Antibody Fv variants against a Sphingomonas protein

The target is a putative restriction endonuclease domain-containing protein from Sphingomonas.

Target sequence: MTAAGNISQLRQTPVRFSAAEFMELTQHPPIVDWPGKIELVEGEIVRMAPANVRHWNAQRLAFLRLQSVFADLGTGWIVGQEPTVRLAPDTIREPDVAVLCNPDMAATLFDRAALFLAVEVADTSLAIDLGVKRLDYATALVAHYWVIDLNGRCIHVMSDPQSQDYMTRTIVRFGESIAVPGTDGTIVTD

Starting Fv, with heavy (HC) and light (LC) chains each numbered sequentially: VH: EVQLVQSGAEVKKPGSSVKVSCKASGGIFRRYDISWVRQAPGQGLEWMGGIILIDDATNYAQKFQGRVTITADESTSTAYMELSSLRSEDTAVYYCARGGDYLNGFDSWGQGTLVTVSS VL: NFMLTQPHSVSESPGKTVTISCTRSSGSIGRLYVYWYQQRPGSAPTTVIYRNNERPSGVPDRFSGSIDSSSNSASLTISGLKTEDEADYYCQSVSARDNALVFGGGTKLTVL

Predicted starting complex, target first:
């Protein structure tokens, strides 16, 4: 039995897009008009609900705190919100907050090689953020991945990506200090 | 050692609901996820949904959306699955299963709970 | 979404090696984890392979898991077959779109 061995299933193959095809499509209605994030996951376009206020504020604070730590480290570091990053030929993610190292600012979208730290804020999305997104970022060899778990009031801190998963995982409670990788700085989430 | 102990077999009428419990022992309850998987007589395994125990985040298979509710009680280390609007095709053995991989897969299984739906 | 296709049955003699395939219909098998579960008649499933190729405590080293990206499939290999290996075997993976778990149809292993 091969991937094609079950003929009834193969007669209805989903349309799949490359990252390049996706970027072209996002420039046109109706996709350009969709609220919230639009991602490409193994060739399938996925639309995320717009953030609620709680998520929005947690994301804003994470951005400001990381920006403050990286502000003095020179021009190679860029902290941003919701950058479009190609993780694989068929997978594009928009992390809530990102630390980019030496990104190509002339490119159409950022490449995984520039993504040093990805941060996801989880209000209602913890299953996805700790599940399949974790594996997507690790497979792309993104050195650091954080999930700010608003309901669990903790941050899941992951590093050392190998093959398809992170080998180092720790949990930091709200109110405790998190060391910011690549720097001497710390941040606190409350 | 991890053990998942489920509530006993149930016989239900069509249109009613069933609530199956799964008591976990061994390890720190909140560090895991619990899924529910069913198996109709002579059939394969079918995932119904699961809960990530750190914050009670749930995810349900589309087939069961609207009929299944998964909950947990940390104080008793017990997860629950409630299936409503029962039909005869819901007759199955219902398993709870534990994973540490945020609803990606399981390392431990409960003994199963037979639910029979008949008139 | 996708399906995981397994052979309906396989058989082999004691002491021999059997391989059970699990083919993913769409999306890359190697990007997300594959798990393997053993279910003896009348019993609950047990996990024999965790995250592609890890063996849980108590699982004999004659059980192994592998991924073949070129055929988009996972395999469970059981060497030195014993009569107690006679069971149904299920593979399982995850839908990246929905973060939903998908089981293969199951393979009945007969040890002759």

Every structure and every effect on binding described here is a model's prediction, and none is measured.

1. LC R97I changes CDR-L3 of the starting Fv, the initial reference. LC Arg97 lies against target Glu44 and forms a salt bridge with it. By the model, the design is far more likely to bind, and it becomes the reference. Ile97 still touches target Glu44 and also meets Val41 and Val46. Covering these strand valines with a hydrophobic side chain probably outweighs the lost charge pair, even though LC Arg31 also gives up target Asp90 and LC Asn99 leaves target Ile128.

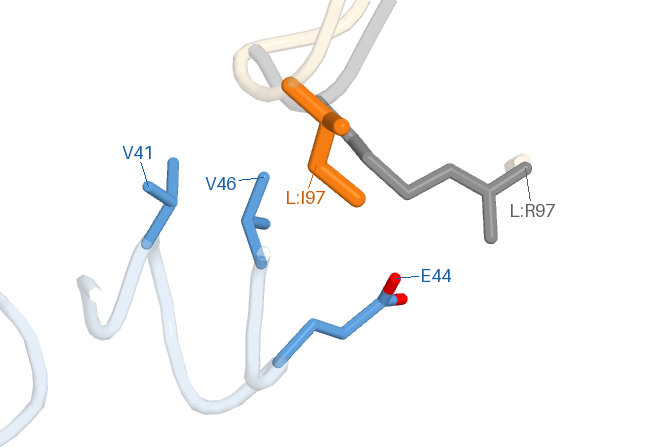
LC R97I beside target Val41, Glu44 and Val46, with the old side chain gray, the new one orange and target residues blue. Here and below, any dashes link polar atoms that lie close in one sampled model; the text goes by what most predictions agree on, which may be fewer bonds.

2. In LC R31H + V94T, the outgoing Arg31 of CDR-L1 has a salt bridge to target Asp136 and a backbone hydrogen bond to Gln164, while Val94 of CDR-L3 only grazes target Val132. The model finds this design far less likely to bind, so the reference stays. It cannot place the variant reliably, leaving no new contacts to read. A shorter, mostly neutral histidine would plausibly lose the salt bridge, but the two changes are not separated.

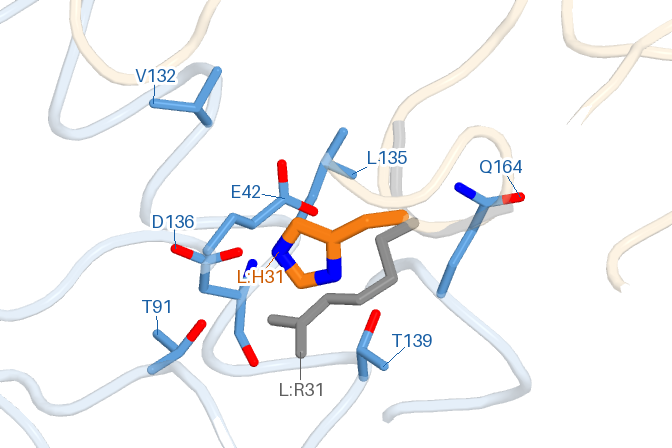
LC R31H laid onto the earlier design's pose, with target Glu42, Asp136, Thr139 and Gln164 among the residues drawn.

3. HC D55S + Y102W alters two loops. Asp55 in CDR-H2 touches target Leu126, Asn151 and the similarly charged Asp149; Tyr102 in CDR-H3 rests on target Leu130. Binding is more likely by the model, and both changes enter the reference. Ser55 hydrogen-bonds to target Asp149, and Trp102 spans target Leu130 and Arg134. Replacing repulsion between acids with a hydrogen bond may help, as may the broader ring, though this design cannot divide the credit.

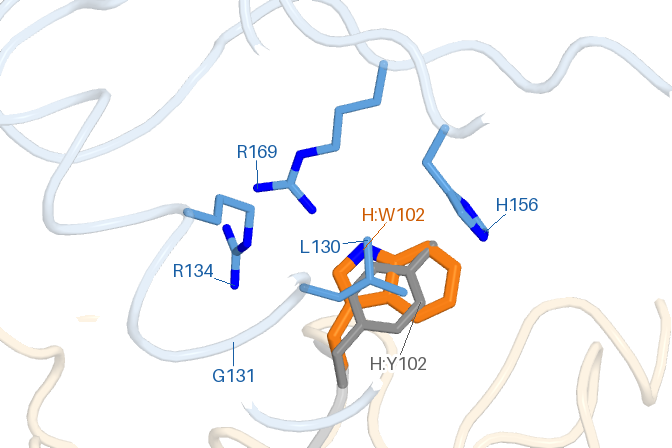
HC Y102W with target Leu130, Gly131, Arg134, His156 and Arg169.

4. LC A96W replaces a CDR-L3 alanine that sits against target Glu42. The result is far less likely to bind in the model and is dropped. Trp96 reaches target Val41, Val46, Met48, Ile128 and Val132. However, LC Leu32 leaves target Val132, LC Arg31 loses its backbone bond to target Gln164, and HC Asn59 parts from target Ala127. The bulky ring seems to gain its contacts by unseating other parts of the interface.

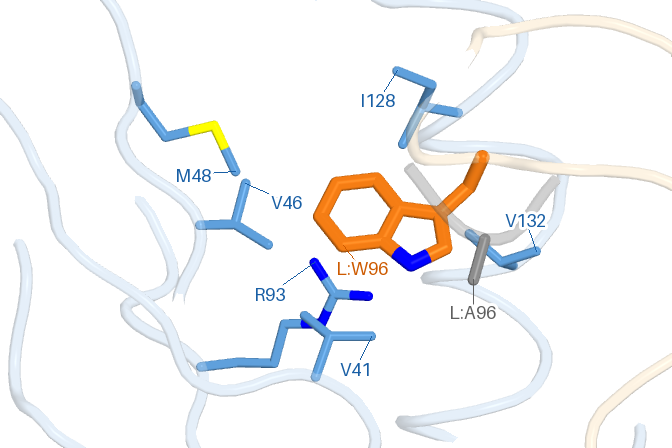
LC A96W, with the old binder laid onto the new pose, among target Val41, Val46, Met48, Arg93, Ile128 and Val132.

5. LC G30L + D98E changes two lightly engaged residues: Gly30 in CDR-L1 brushes target Gln164, and Asp98 in CDR-L3 brushes target Ile128. Predicted binding becomes far less likely, and neither change is kept. Leu30 adds no real contact, and Glu98 finds no lasting partner. LC Ile97 loses target Val46, while LC Asn99 loses both its packing and its hydrogen bond at target Val132. CDR-L3 appears to shift, and either change could be responsible.

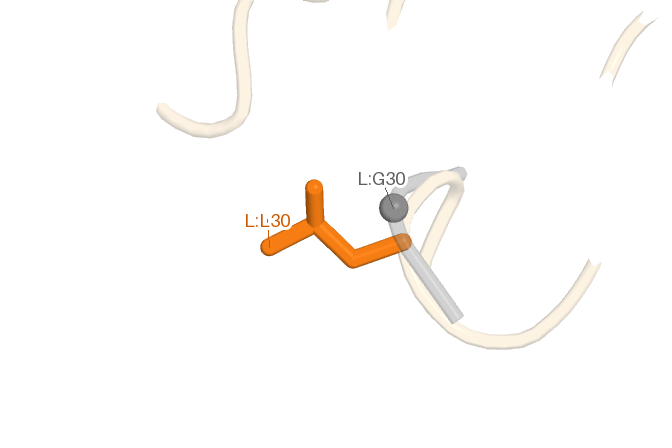
LC G30L, with the old binder laid onto the new pose and no target residue near enough to draw.

6. LC I97L exchanges the isoleucine lying on target Val41 and Val46 for its isomer. The model rates the design far less likely to bind, so Ile97 remains. No dependable pose emerges to explain the drop. Because leucine is similarly hydrophobic, the preference probably involves shape, perhaps isoleucine's branch close to the backbone.

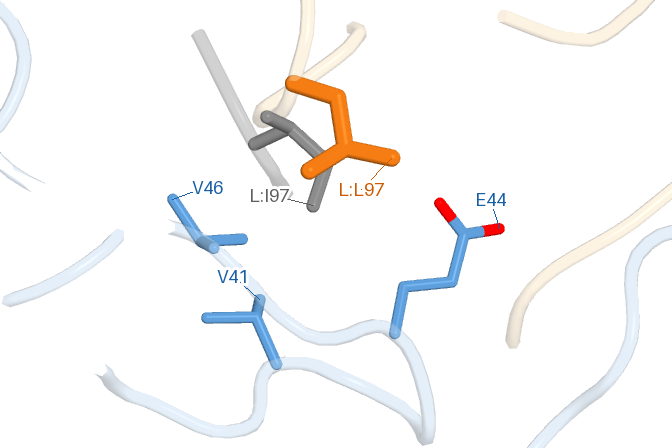
LC I97L with target Val41, Glu44 and Val46.

7. HC N104I replaces a CDR-H3 asparagine that only skims target Gly131, Arg134 and Leu135. This design is more likely to bind, by the model, and takes over as the reference. Ile104 settles against target Gly131. Glycine leaves an open spot on a helix surface, which a nonpolar side chain may cover better than an amide that needs hydrogen-bond partners.

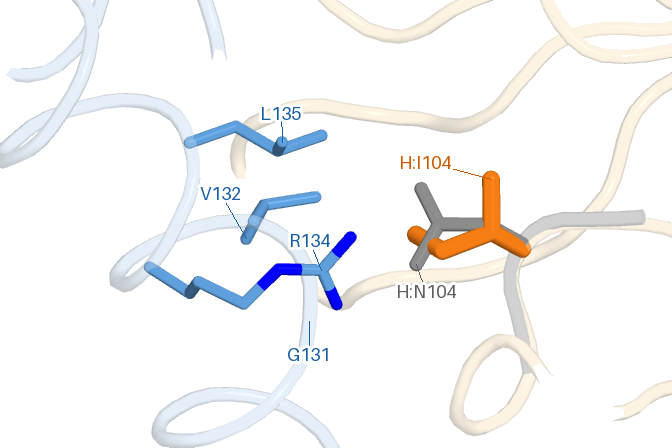
HC N104I with target Gly131, Val132, Arg134 and Leu135.

8. LC Y33A + R51G trims two side chains. Tyr33 in CDR-L1 contacts target Leu135, Gln164 and Asp165, hydrogen-bonding to the last; Arg51 in CDR-L2 sits near another positive charge, target Arg134. According to the model, binding is far less likely, and the reference holds. Neither new residue keeps a stable target contact. The hydrogen bonds from HC Ser55 to target Asp149 and from LC Arg31 to target Gln164 also disappear. Losing the tyrosine probably costs more than any relief of repulsion returns, although neither change is tested alone.

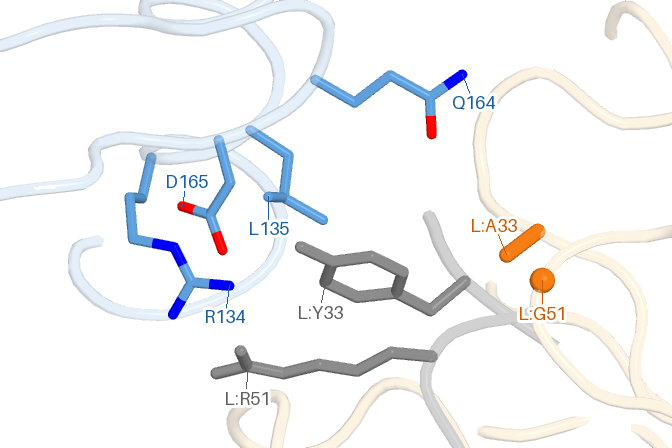
LC Y33A + R51G with target Arg134, Leu135, Gln164 and Asp165.

9. LC R31D reverses a charge. In the current reference, LC Arg31 forms salt bridges with target Glu42 and Asp136, touches Thr139 and makes a backbone hydrogen bond to Gln164. The variant comes out of the model far less likely to bind and is set aside. Its placement is too uncertain to give contacts. An aspartate here would presumably forfeit both salt bridges and repel the two acids.

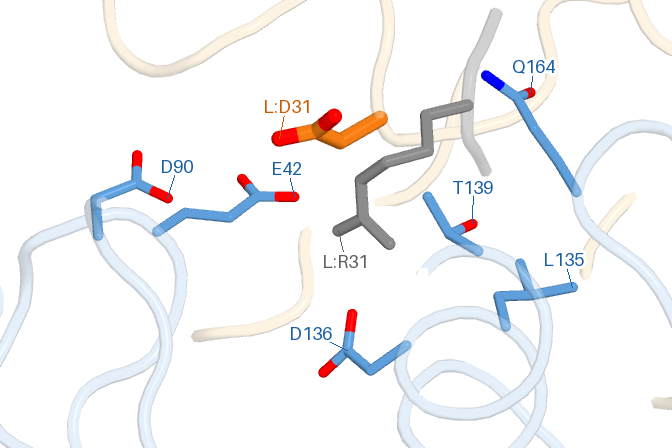
LC R31D with target Glu42, Asp90, Leu135, Asp136, Thr139 and Gln164.

10. HC W102L replaces the ring that lies across target Leu130, Arg134 and Arg169. The design is about as likely to bind as the reference, by the model, and Trp102 stays. Leu102 touches the same target residues, suggesting that an aliphatic side chain can supply this packing. Shifts elsewhere may cancel out: for example, LC Arg24 gains a salt bridge to target Glu42 while LC Tyr33 loses its hydrogen bond to target Asp165.

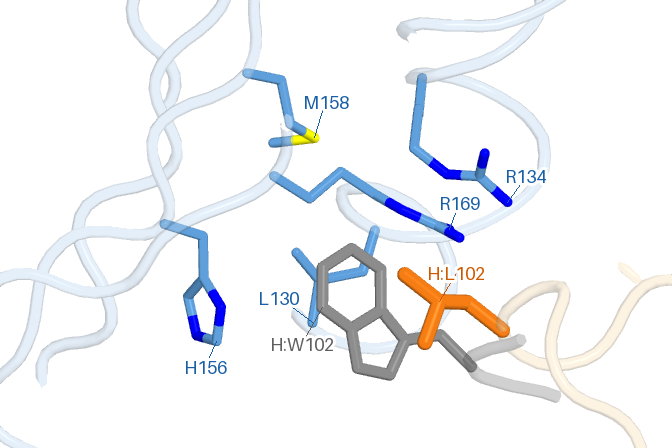
HC W102L with target Leu130, Arg134, His156, Met158 and Arg169.

11. HC I52L + LC R31Y involves both chains. HC Ile52 in CDR-H2 rests on target Leu126 and Ala127, and LC Arg31 pairs with target Glu42 and Asp136 while also contacting Thr139 and Gln164. The model judges binding far less likely, so neither change carries forward. There is no trustworthy pose to inspect. Loss of the arginine's charge would fit designs 2 and 9, but the HC change may contribute too.

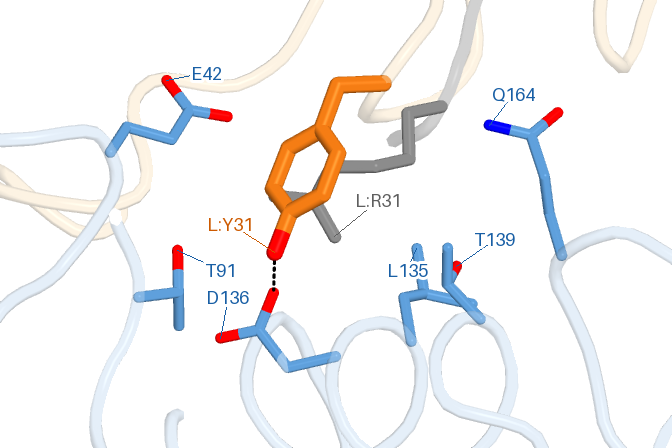
LC R31Y with target Glu42, Thr91, Leu135, Asp136, Thr139 and Gln164.

12. LC G27I adds a side chain to a CDR-L1 glycine that just reaches target Glu42. By the model it is far less likely to bind, and the reference keeps glycine. Ile27 contacts target Arg16 and Glu42, and other contacts appear, including a hydrogen bond from LC Arg31 to target Thr91. Yet, as in design 5, LC Ile97 loses target Val46 and LC Asn99 loses its bond to the target Val132 backbone. Added bulk or stiffness in CDR-L1 may displace CDR-L3.

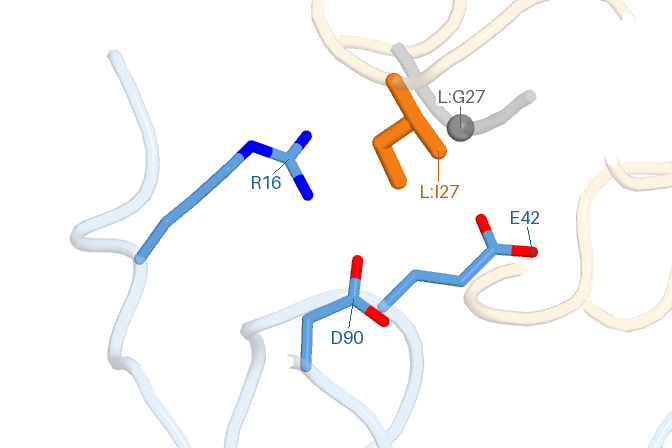
LC G27I with target Arg16, Glu42 and Asp90.

13. LC A96T puts a small, branched, polar residue in place of the alanine against target Glu42. The modelled design is less likely to bind and is not adopted. Thr96 makes only glancing contact with target Val41, Glu42, Arg93 and Val132. LC Ser28 gains hydrogen bonding to target Glu42, but HC Ser55 loses its bond to target Asp149. Together with the larger drop for tryptophan, this suggests little room for growth here.

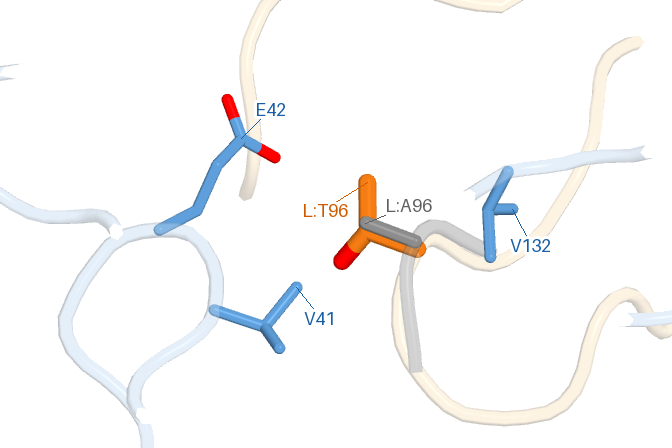
LC A96T with target Val41, Glu42 and Val132.

14. HC W102Y + L103G changes neighbours in CDR-H3. Trp102 covers target Leu130, Arg134 and Arg169, whereas Leu103 hardly reaches target Ala127. The predicted likelihood of binding is essentially unchanged, and the reference stands. Tyr102 retains target Leu130 and Arg169, and Gly103 has no persistent contact. Several contacts fade, including HC Ile104 on target Gly131, while LC Asn99 gains a hydrogen bond to the target Ala127 backbone. Both positions seem tolerant, though the changes could offset each other.

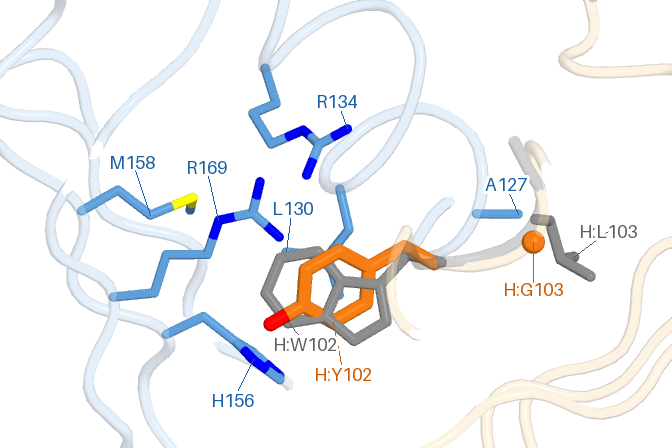
HC W102Y + L103G with target Ala127, Leu130, Arg134, His156, Met158 and Arg169.

The highest-ranked variant is design 7, which carries LC R97I and HC D55S + Y102W + N104I. By the model, it is far more likely to bind than the starting Fv, and its interface is predicted with confidence.

Final sequence: VH: EVQLVQSGAEVKKPGSSVKVSCKASGGIFRRYDISWVRQAPGQGLEWMGGIILISDATNYAQKFQGRVTITADESTSTAYMELSSLRSEDTAVYYCARGGDWLIGFDSWGQGTLVTVSS VL: NFMLTQPHSVSESPGKTVTISCTRSSGSIGRLYVYWYQQRPGSAPTTVIYRNNERPSGVPDRFSGSIDSSSNSASLTISGLKTEDEADYYCQSVSAIDNALVFGGGTKLTVL

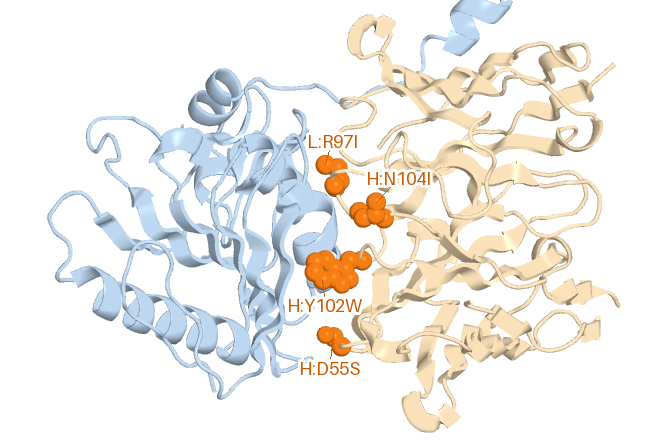
The whole final complex, with the target pale blue, the binder pale orange and the side chains that differ from the start as orange spheres.

The predictions favor a light chain with isoleucine at LC 97, lying on target Val41 and Val46, and arginine at LC 31, pairing with target Glu42 and Asp136. Tyrosine at LC 33, against target Leu135 and Asp165, also appears important, though that evidence comes from a paired change.

On the heavy chain, they favor nonpolar cover for the target helix: isoleucine at HC 104 over target Gly131, and a sizeable hydrophobic residue at HC 102, where tryptophan, leucine and probably tyrosine serve about equally. That tolerance hints that the gain in design 3 owes more to placing a small, neutral hydrogen-bonding residue at HC 55 beside target Asp149.

The changes to avoid, by the model, are arginine or leucine at LC 97, loss of the positive charge at LC 31, and added bulk at LC Ala96, LC Gly27 and possibly LC Gly30. Extra contacts at one residue tend not to help when they come at the expense of the existing light-chain fit.